# A minibinder interface, residue by residue

The target is a mannose-6-phosphate isomerase type II C-terminal domain-containing protein from a viral metagenome.

Target sequence: MQNDQSPPKFVRPWGWYQNIYEDEHSGYKVKIIHVDVGQRLSLQSHNSRSEHWVVVKGIAEITIGKKTFVCNKDSQHYIPIKEIHRLKNVGYEELEIIETQIGSYLGEDDIVRYEDDYGRR

Starting binder sequence: SGPWMGLSEEQRRRAIALIELAQGRYLRRHGFSVAQIQAAFRQFRADVRQYEREMEAERRRAQ

Predicted complex (target, then binder):
Amino acid sequence: MQNDQSPPKFVRPWGWYQNIYEDEHSGYKVKIIHVDVGQRLSLQSHNSRSEHWVVVKGIAEITIGKKTFVCNKDSQHYIPIKEIHRLKNVGYEELEIIETQIGSYLGEDDIVRYEDDYGRR
Amino acid sequence: SGPWMGLSEEQRRRAIALIELAQGRYLRRHGFSVAQIQAAFRQFRADVRQYEREMEAERRRAQ
Repeated sequence: MQNDQSPPKFVRPWGWYQNIYEDEHSGYKVKIIHVDVGQRLSLQSHNSRSEHWVVVKGIAEITIGKKTFVCNKDSQHYIPIKEIHRLKNVGYEELEIIETQIGSYLGEDDIVRYEDDYGRR
Repeated sequence: SGPWMGLSEEQRRRAIALIELAQGRYLRRHGFSVAQIQAAFRQFRADVRQYEREMEAERRRAQ
């Protein structure tokens, strides 16, 4: 029988995420990110981490640097340290990605937002 | 220690294995085949190496 206890959900204006792996000293964190239909995360960068993304479900429009492209299940993407990026749900169902963070500092305050639909800074 | 500051090589390998376990369980629940999961692991390991190269390059520029 599968364990039914889920990690806490962290609600955001665009959807929510859960941390499925966290180790303070390893330099890795794994999130599952859920994006509601038609919503997008801020255009952002991180000074101290890179990210590995796998699209698990749905259809994403992904911006990395100056490139923007549409992709779906099983696509994978690397976001270098300090690189500008954004995730948008352009499908008809909830978008899910697995984001693995790699870095010396993985705090949620390591974010620079360039564009934000929700007025956060 | 290993290429990651503050971790031994063994600690780093253990952390990667635990992350792959978490990733694999999630991907399997979402209908990814064993082959797709193994490809994701290979790409994750490549991305770790890429991050390490980027950090080494930054350290050399700062000296």

All structures and binding effects described here are computed predictions, not experimental measurements.

## The helices facing the target's strands

The first round puts asparagine in place of Phe44, in the binder's second helix, and the variant is predicted to bind much more weakly than the starting design. Phenylalanine lies against the target's Tyr28, His52, Thr100 and Ile102, whereas asparagine offers only a hydrogen bond to His52. A small polar side chain probably cannot cover this largely nonpolar patch. The starting design remains the reference, the best design so far, on which each new replacement is made.

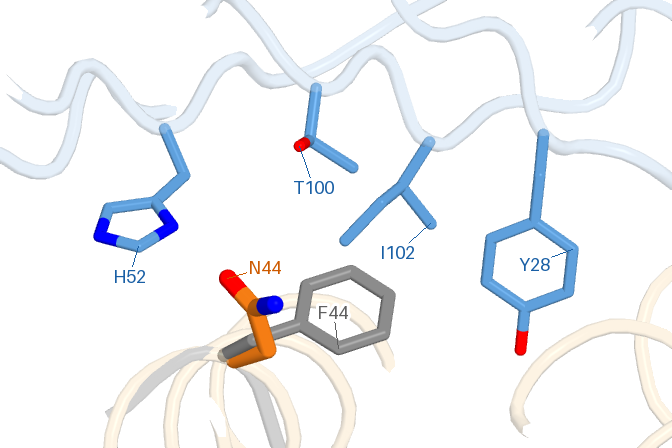
Asparagine (new, orange) in place of Phe44 (old, gray), with target Tyr28, His52, Thr100 and Ile102 in blue. Only one of the repeated predictions is pictured each time, with dashes for its possible hydrogen bonds; some don't hold up in repeat predictions, and the text doesn't count them.

Tyrosine in place of His30, at the end of the first helix, is predicted to strengthen binding. Like histidine, it touches target Val56 and hydrogen bonds to Glu96 and, through its backbone, to Lys73. The larger ring also rests against Lys57 and Glu96, which plausibly explains the gain. Nearby, binder Tyr26 trades target Val56 and Glu96 for Ile20, and binder Ala22 takes over from Leu18 at target Tyr21. The Tyr30 design becomes the reference.

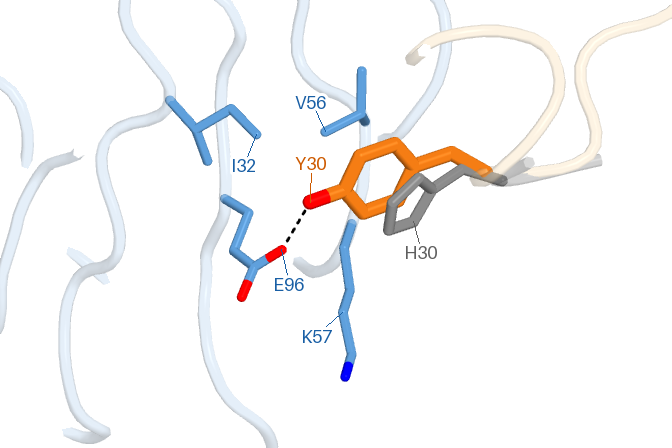
Tyrosine in place of His30, with target Ile32, Val56, Lys57 and Glu96.

With leucine in place of Glu54, in the second helix, predicted binding is weaker. Glutamate hydrogen bonds to target Tyr78 and lies against both that ring and Pro80; leucine only grazes Tyr78 and Ile81. The hydrogen bond from binder Asp47 to target His52 also disappears. Tyr78 seems better served by a polar partner here, and Glu54 stays.

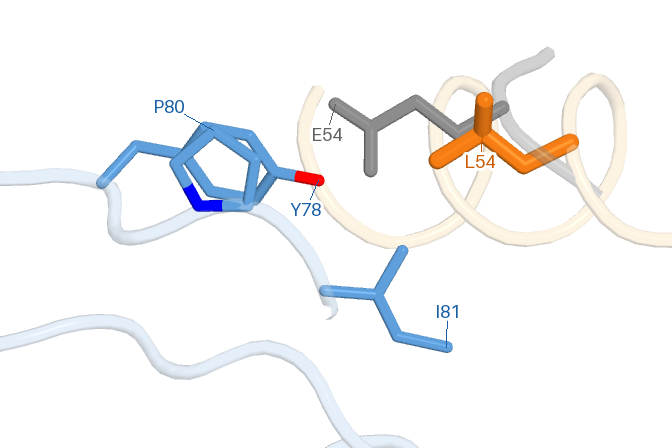
Leucine in place of Glu54, with target Tyr78, Pro80 and Ile81.

Leucine in place of Asp47, two turns earlier in that helix, is predicted to weaken binding greatly. Both side chains touch target His52 and Tyr78, but leucine cannot hydrogen bond to the histidine. Covering a polar ring without offering it a partner may be costly, and binder Gln43 and Phe44 lose some packing too. The reference keeps Asp47.

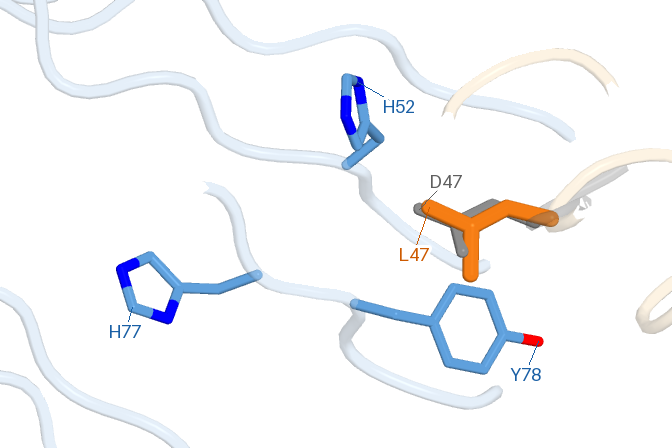
Leucine in place of Asp47, with target His52, His77 and Tyr78.

## The binder's N-terminal loop

The next round puts glycine in place of Pro3, and this design is predicted to bind more tightly. Proline has no lasting contact with the target, while glycine forms a backbone-to-backbone hydrogen bond with target His25. Binder Trp4 gains similar bonds with target Ser26 and Gly103. Proline restricts backbone angles and lacks an amide hydrogen, so glycine probably frees the chain to settle against these target loops. The reference now carries Gly3 and Tyr30.

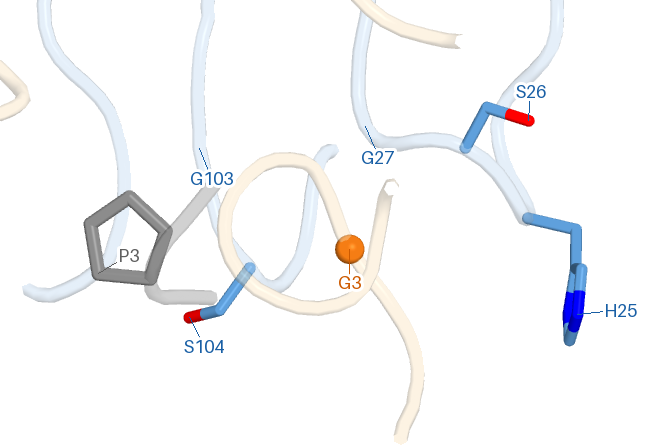
Glycine in place of Pro3, with the old binder overlaid on the new pose beside target His25, Ser26, Gly27, Gly103 and Ser104.

Asparagine in place of Trp4 is predicted to weaken binding. Besides its backbone bonds to target Ser26 and Gly103, tryptophan sets its ring against Tyr28 and Ile102. Asparagine holds none of these contacts, although it has the same backbone atoms. This suggests that the ring anchors the loop where its backbone can bond. Trp4 is retained.

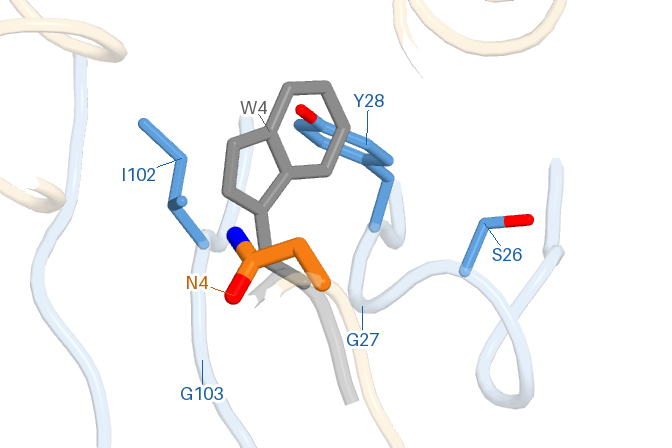
Asparagine in place of Trp4, with target Ser26, Gly27, Tyr28, Ile102 and Gly103.

## Side chains along the helical face

Phenylalanine in place of Tyr30 leaves predicted binding about the same. The ring still meets target Val56 and Lys57, and the backbone still bonds to Lys73, but the packing and hydrogen bond with Glu96 are gone. Tyrosine's advantage over histidine therefore seems to come from its six-membered ring more than its hydroxyl. A tie does not change the reference, so Tyr30 stays.

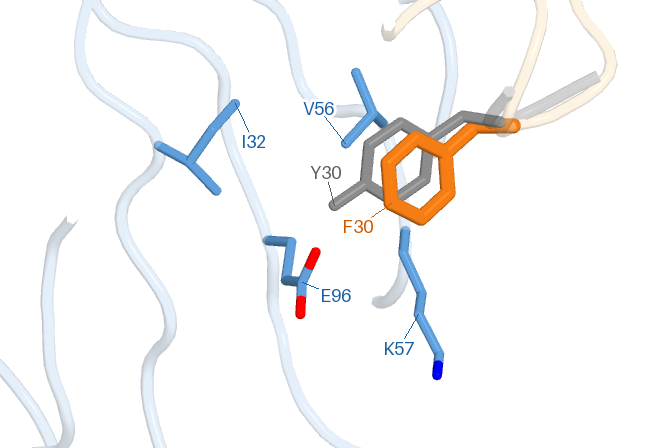
Phenylalanine in place of Tyr30, with target Ile32, Val56, Lys57 and Glu96.

With phenylalanine in place of Tyr51, in the second helix, the design is predicted to bind about as tightly as the reference. Either ring covers target Ser50, Ile102 and Gly103. Binder positions 51 and 55 lose touch with target Ile81, while binder Glu58 gains a salt bridge to target Lys82. This hydroxyl also looks dispensable, though the replacement is not carried forward.

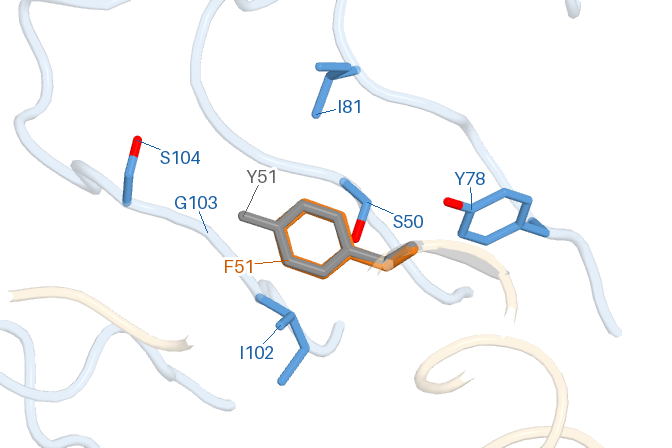
Phenylalanine in place of Tyr51, with target Ser50, Tyr78, Ile81, Ile102, Gly103 and Ser104.

Methionine in place of Ala22, in the first helix, makes little difference to predicted binding. Alanine already touches target Tyr21, and the longer, flexible methionine finds no additional partner. Its extra length apparently goes unused, and Ala22 remains.

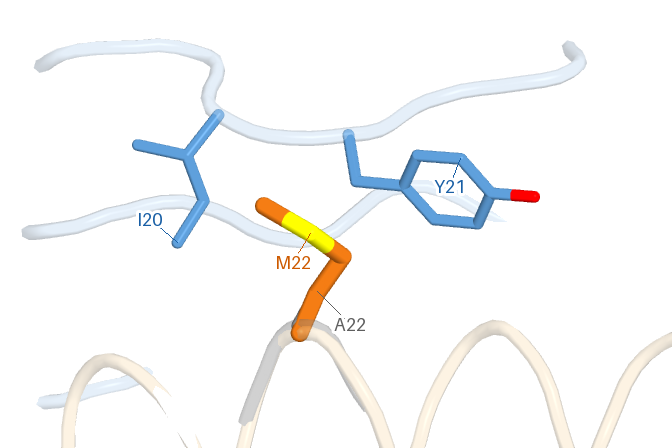
Methionine in place of Ala22, with target Ile20 and Tyr21.

Two turns earlier, valine in place of Ala15 is predicted neither to strengthen nor to weaken binding appreciably. Both residues rest on target Tyr28. There seems to be room for a branched side chain but little to gain from one, and the reference keeps alanine.

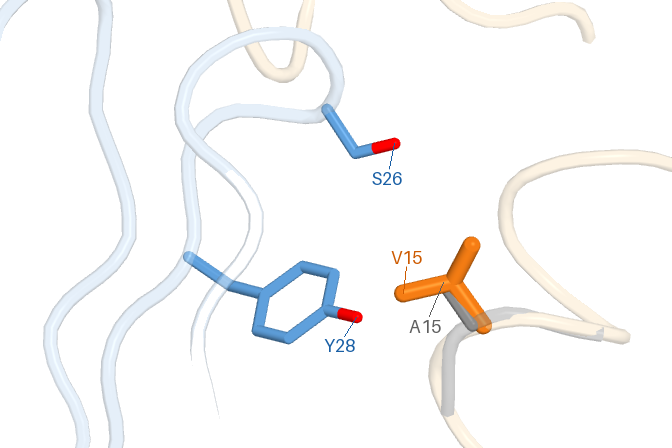
Valine in place of Ala15, with target Ser26 and Tyr28.

Glutamine in place of Asp47 leaves predicted binding essentially unchanged. Glutamine preserves the hydrogen bond to target His52 and the packing against His52 and Tyr78. Set beside the leucine round, this suggests that the position needs hydrogen-bonding ability more than a negative charge. Asp47 stays.

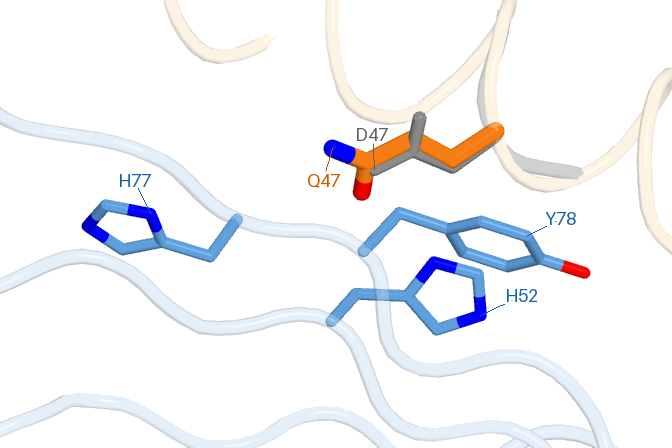
Glutamine in place of Asp47, with target His52, His77 and Tyr78.

One turn away, glutamate in place of Gln43 gives much the same predicted binding as the reference. The two side chains are similar in shape, and each lies against target Gln76. That contact appears indifferent to the added charge, and Gln43 is kept.

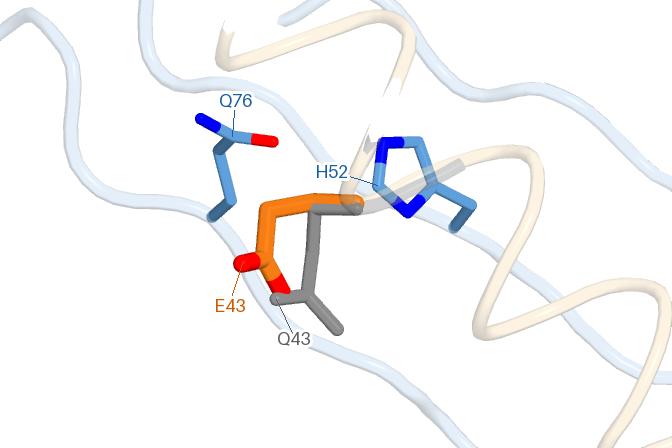
Glutamate in place of Gln43, with target His52 and Gln76.

Back in the first helix, tryptophan in place of Tyr26 has no clear effect on predicted binding. The larger ring meets the same target residues, Ile20 and Ile32, and binder Glu58 picks up a distant salt bridge to target Lys82. The two isoleucines seem to accept either ring. Tyr26 remains in the reference.

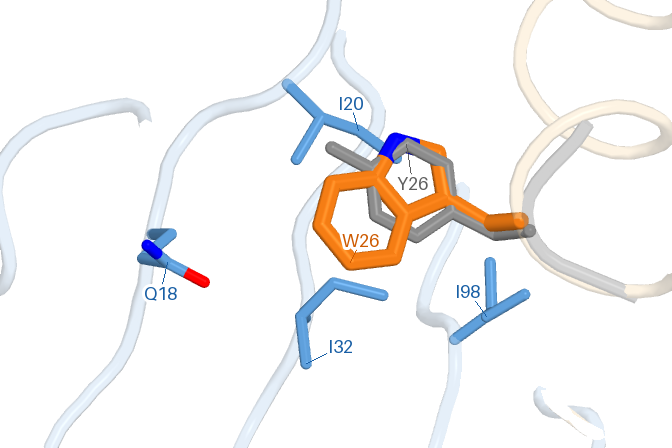
Tryptophan in place of Tyr26, with target Gln18, Ile20, Ile32 and Ile98.

With phenylalanine in place of Tyr26, the design is predicted to bind more weakly. Local contacts do not explain this, since the ring still touches target Ile20 and Ile32. Farther away, binder Gly3 and Trp4 lose their backbone bonds, and binder Met5 instead meets target Ser26, Gly27 and Ser104. That rearrangement may be the cost, although its link to position 26 is unclear. The replacement is dropped.

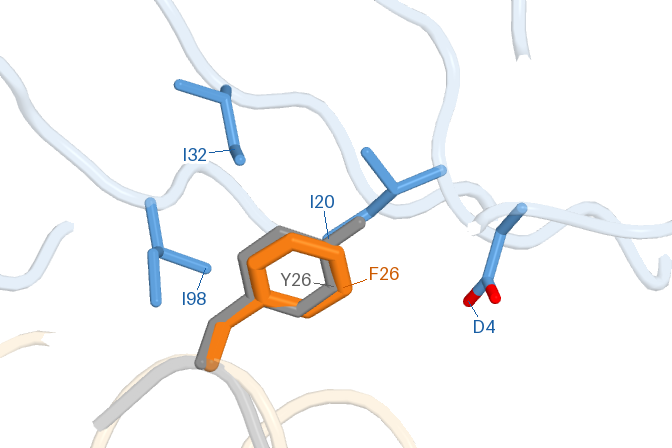
Phenylalanine in place of Tyr26, with target Asp4, Ile20, Ile32 and Ile98.

## The binder's loops and second helix

Valine in place of Leu7, in the N-terminal loop, is predicted to weaken binding. Leucine reaches target Ser26, but the shorter valine makes no persistent contact. Binder Gly3 and Trp4 again lose their backbone bonds, and new contacts from binder Phe44 and Tyr51 apparently fail to compensate. Leu7 probably helps position the loop, and it stays.

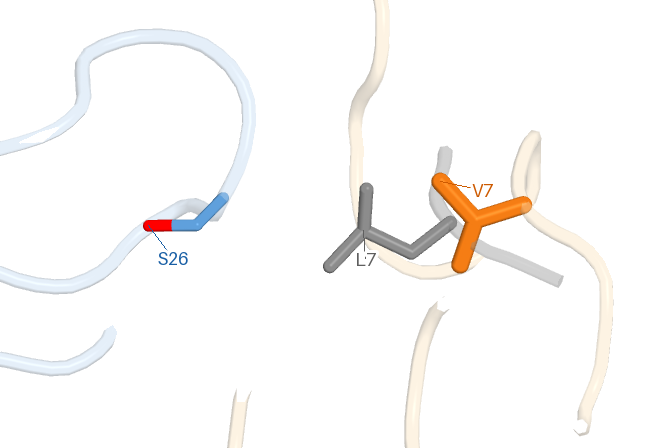
Valine in place of Leu7, with target Ser26.

With tyrosine in place of Met55, late in the second helix, predicted binding holds about level. Methionine lies against target Ile81, whereas tyrosine merely brushes Ser104. Binder Tyr51 gains a backbone hydrogen bond to target Tyr78, and binder Glu58 pairs with target Lys82. Either these offset the loss or the methionine contact matters little. The reference is unchanged.

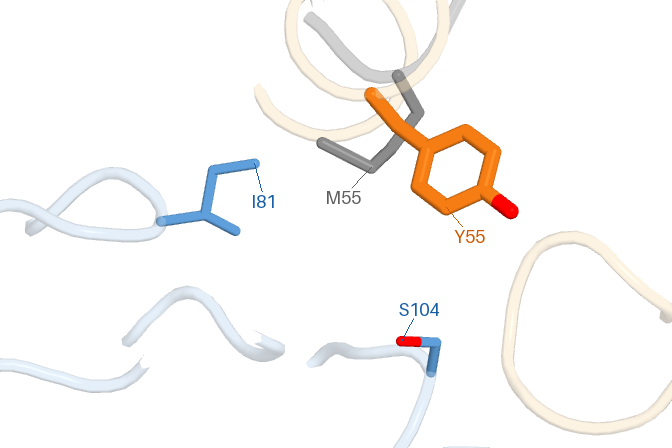
Tyrosine in place of Met55, with target Ile81 and Ser104.

Leucine in place of Gly31, in the loop between the helices, makes predicted binding far weaker. Contacts hardly account for this: glycine only skims target Lys73, and leucine has no stable partner. Glycine can adopt backbone angles that strain other residues, so it may be needed for the turn that aligns the helices. Gly31 is retained.

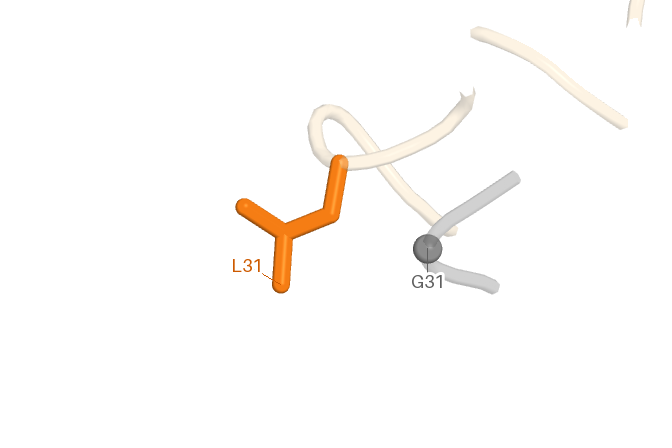
Leucine in place of Gly31, with the old binder overlaid on the new pose and no target residue near enough to draw.

Valine in place of Ala40, in the second helix, leaves predicted binding roughly where it is. Alanine scarcely reaches target Gln76, while valine fits against Gln76 and Val54, and binder Val48 now touches target Ile102. However, binder Gln36 and Asp47 lose their hydrogen bonds to target Asp74 and His52, respectively. Added packing may balance the lost bonds, and Ala40 stays.

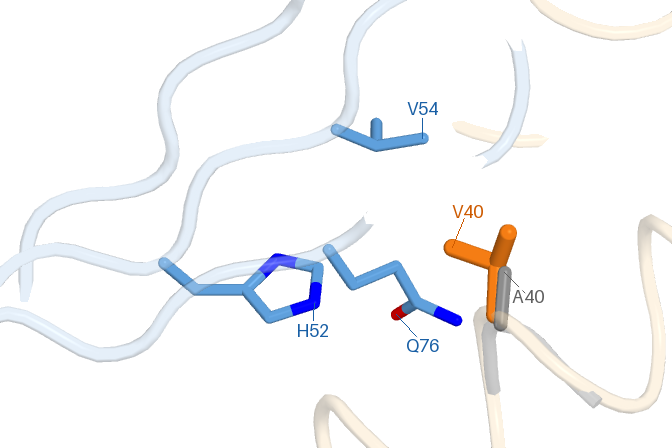
Valine in place of Ala40, with target His52, Val54 and Gln76.

## The whole interface

The best design has glycine in place of Pro3 and tyrosine in place of His30. It is predicted to bind much more tightly than the starting design, and its interface is modelled with confidence.

Final binder sequence: SGGWMGLSEEQRRRAIALIELAQGRYLRRYGFSVAQIQAAFRQFRADVRQYEREMEAERRRAQ

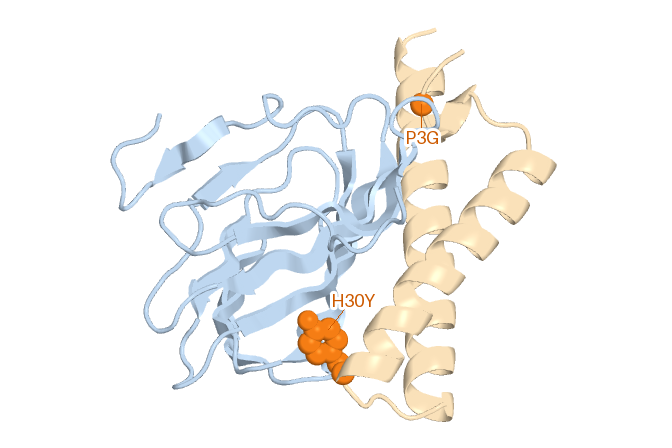
The final complex, with the target in pale blue, the binder in pale orange and the changed positions, Gly3 and Tyr30, as orange spheres.

The predictions favor aromatic side chains over this target's nonpolar patches. Binder Phe44 covers target His52, Thr100 and Ile102, and binder Trp4 covers target Tyr28 and Ile102. At binder position 30, tyrosine or phenylalanine suits target Val56 and Lys57, and either ring also serves at position 51. Position 26 accepts tyrosine or tryptophan.

Opposite target His52 and Tyr78, the predictions favor hydrogen-bonding side chains: aspartate or glutamine at binder position 47, and glutamate at 54. In the binder's loops they favor Gly31 between the helices and Gly3, Trp4 and Leu7 near the N terminus, where the backbone bonds to target His25, Ser26 and Gly103.

The replacements to avoid, on these predictions, are asparagine at binder positions 4 and 44, leucine at 31, 47 and 54, valine at 7 and phenylalanine at 26. The bulkier residues tried at 15, 22, 40 and 55, like the added charge at 43, are tolerated but bring no predicted gain.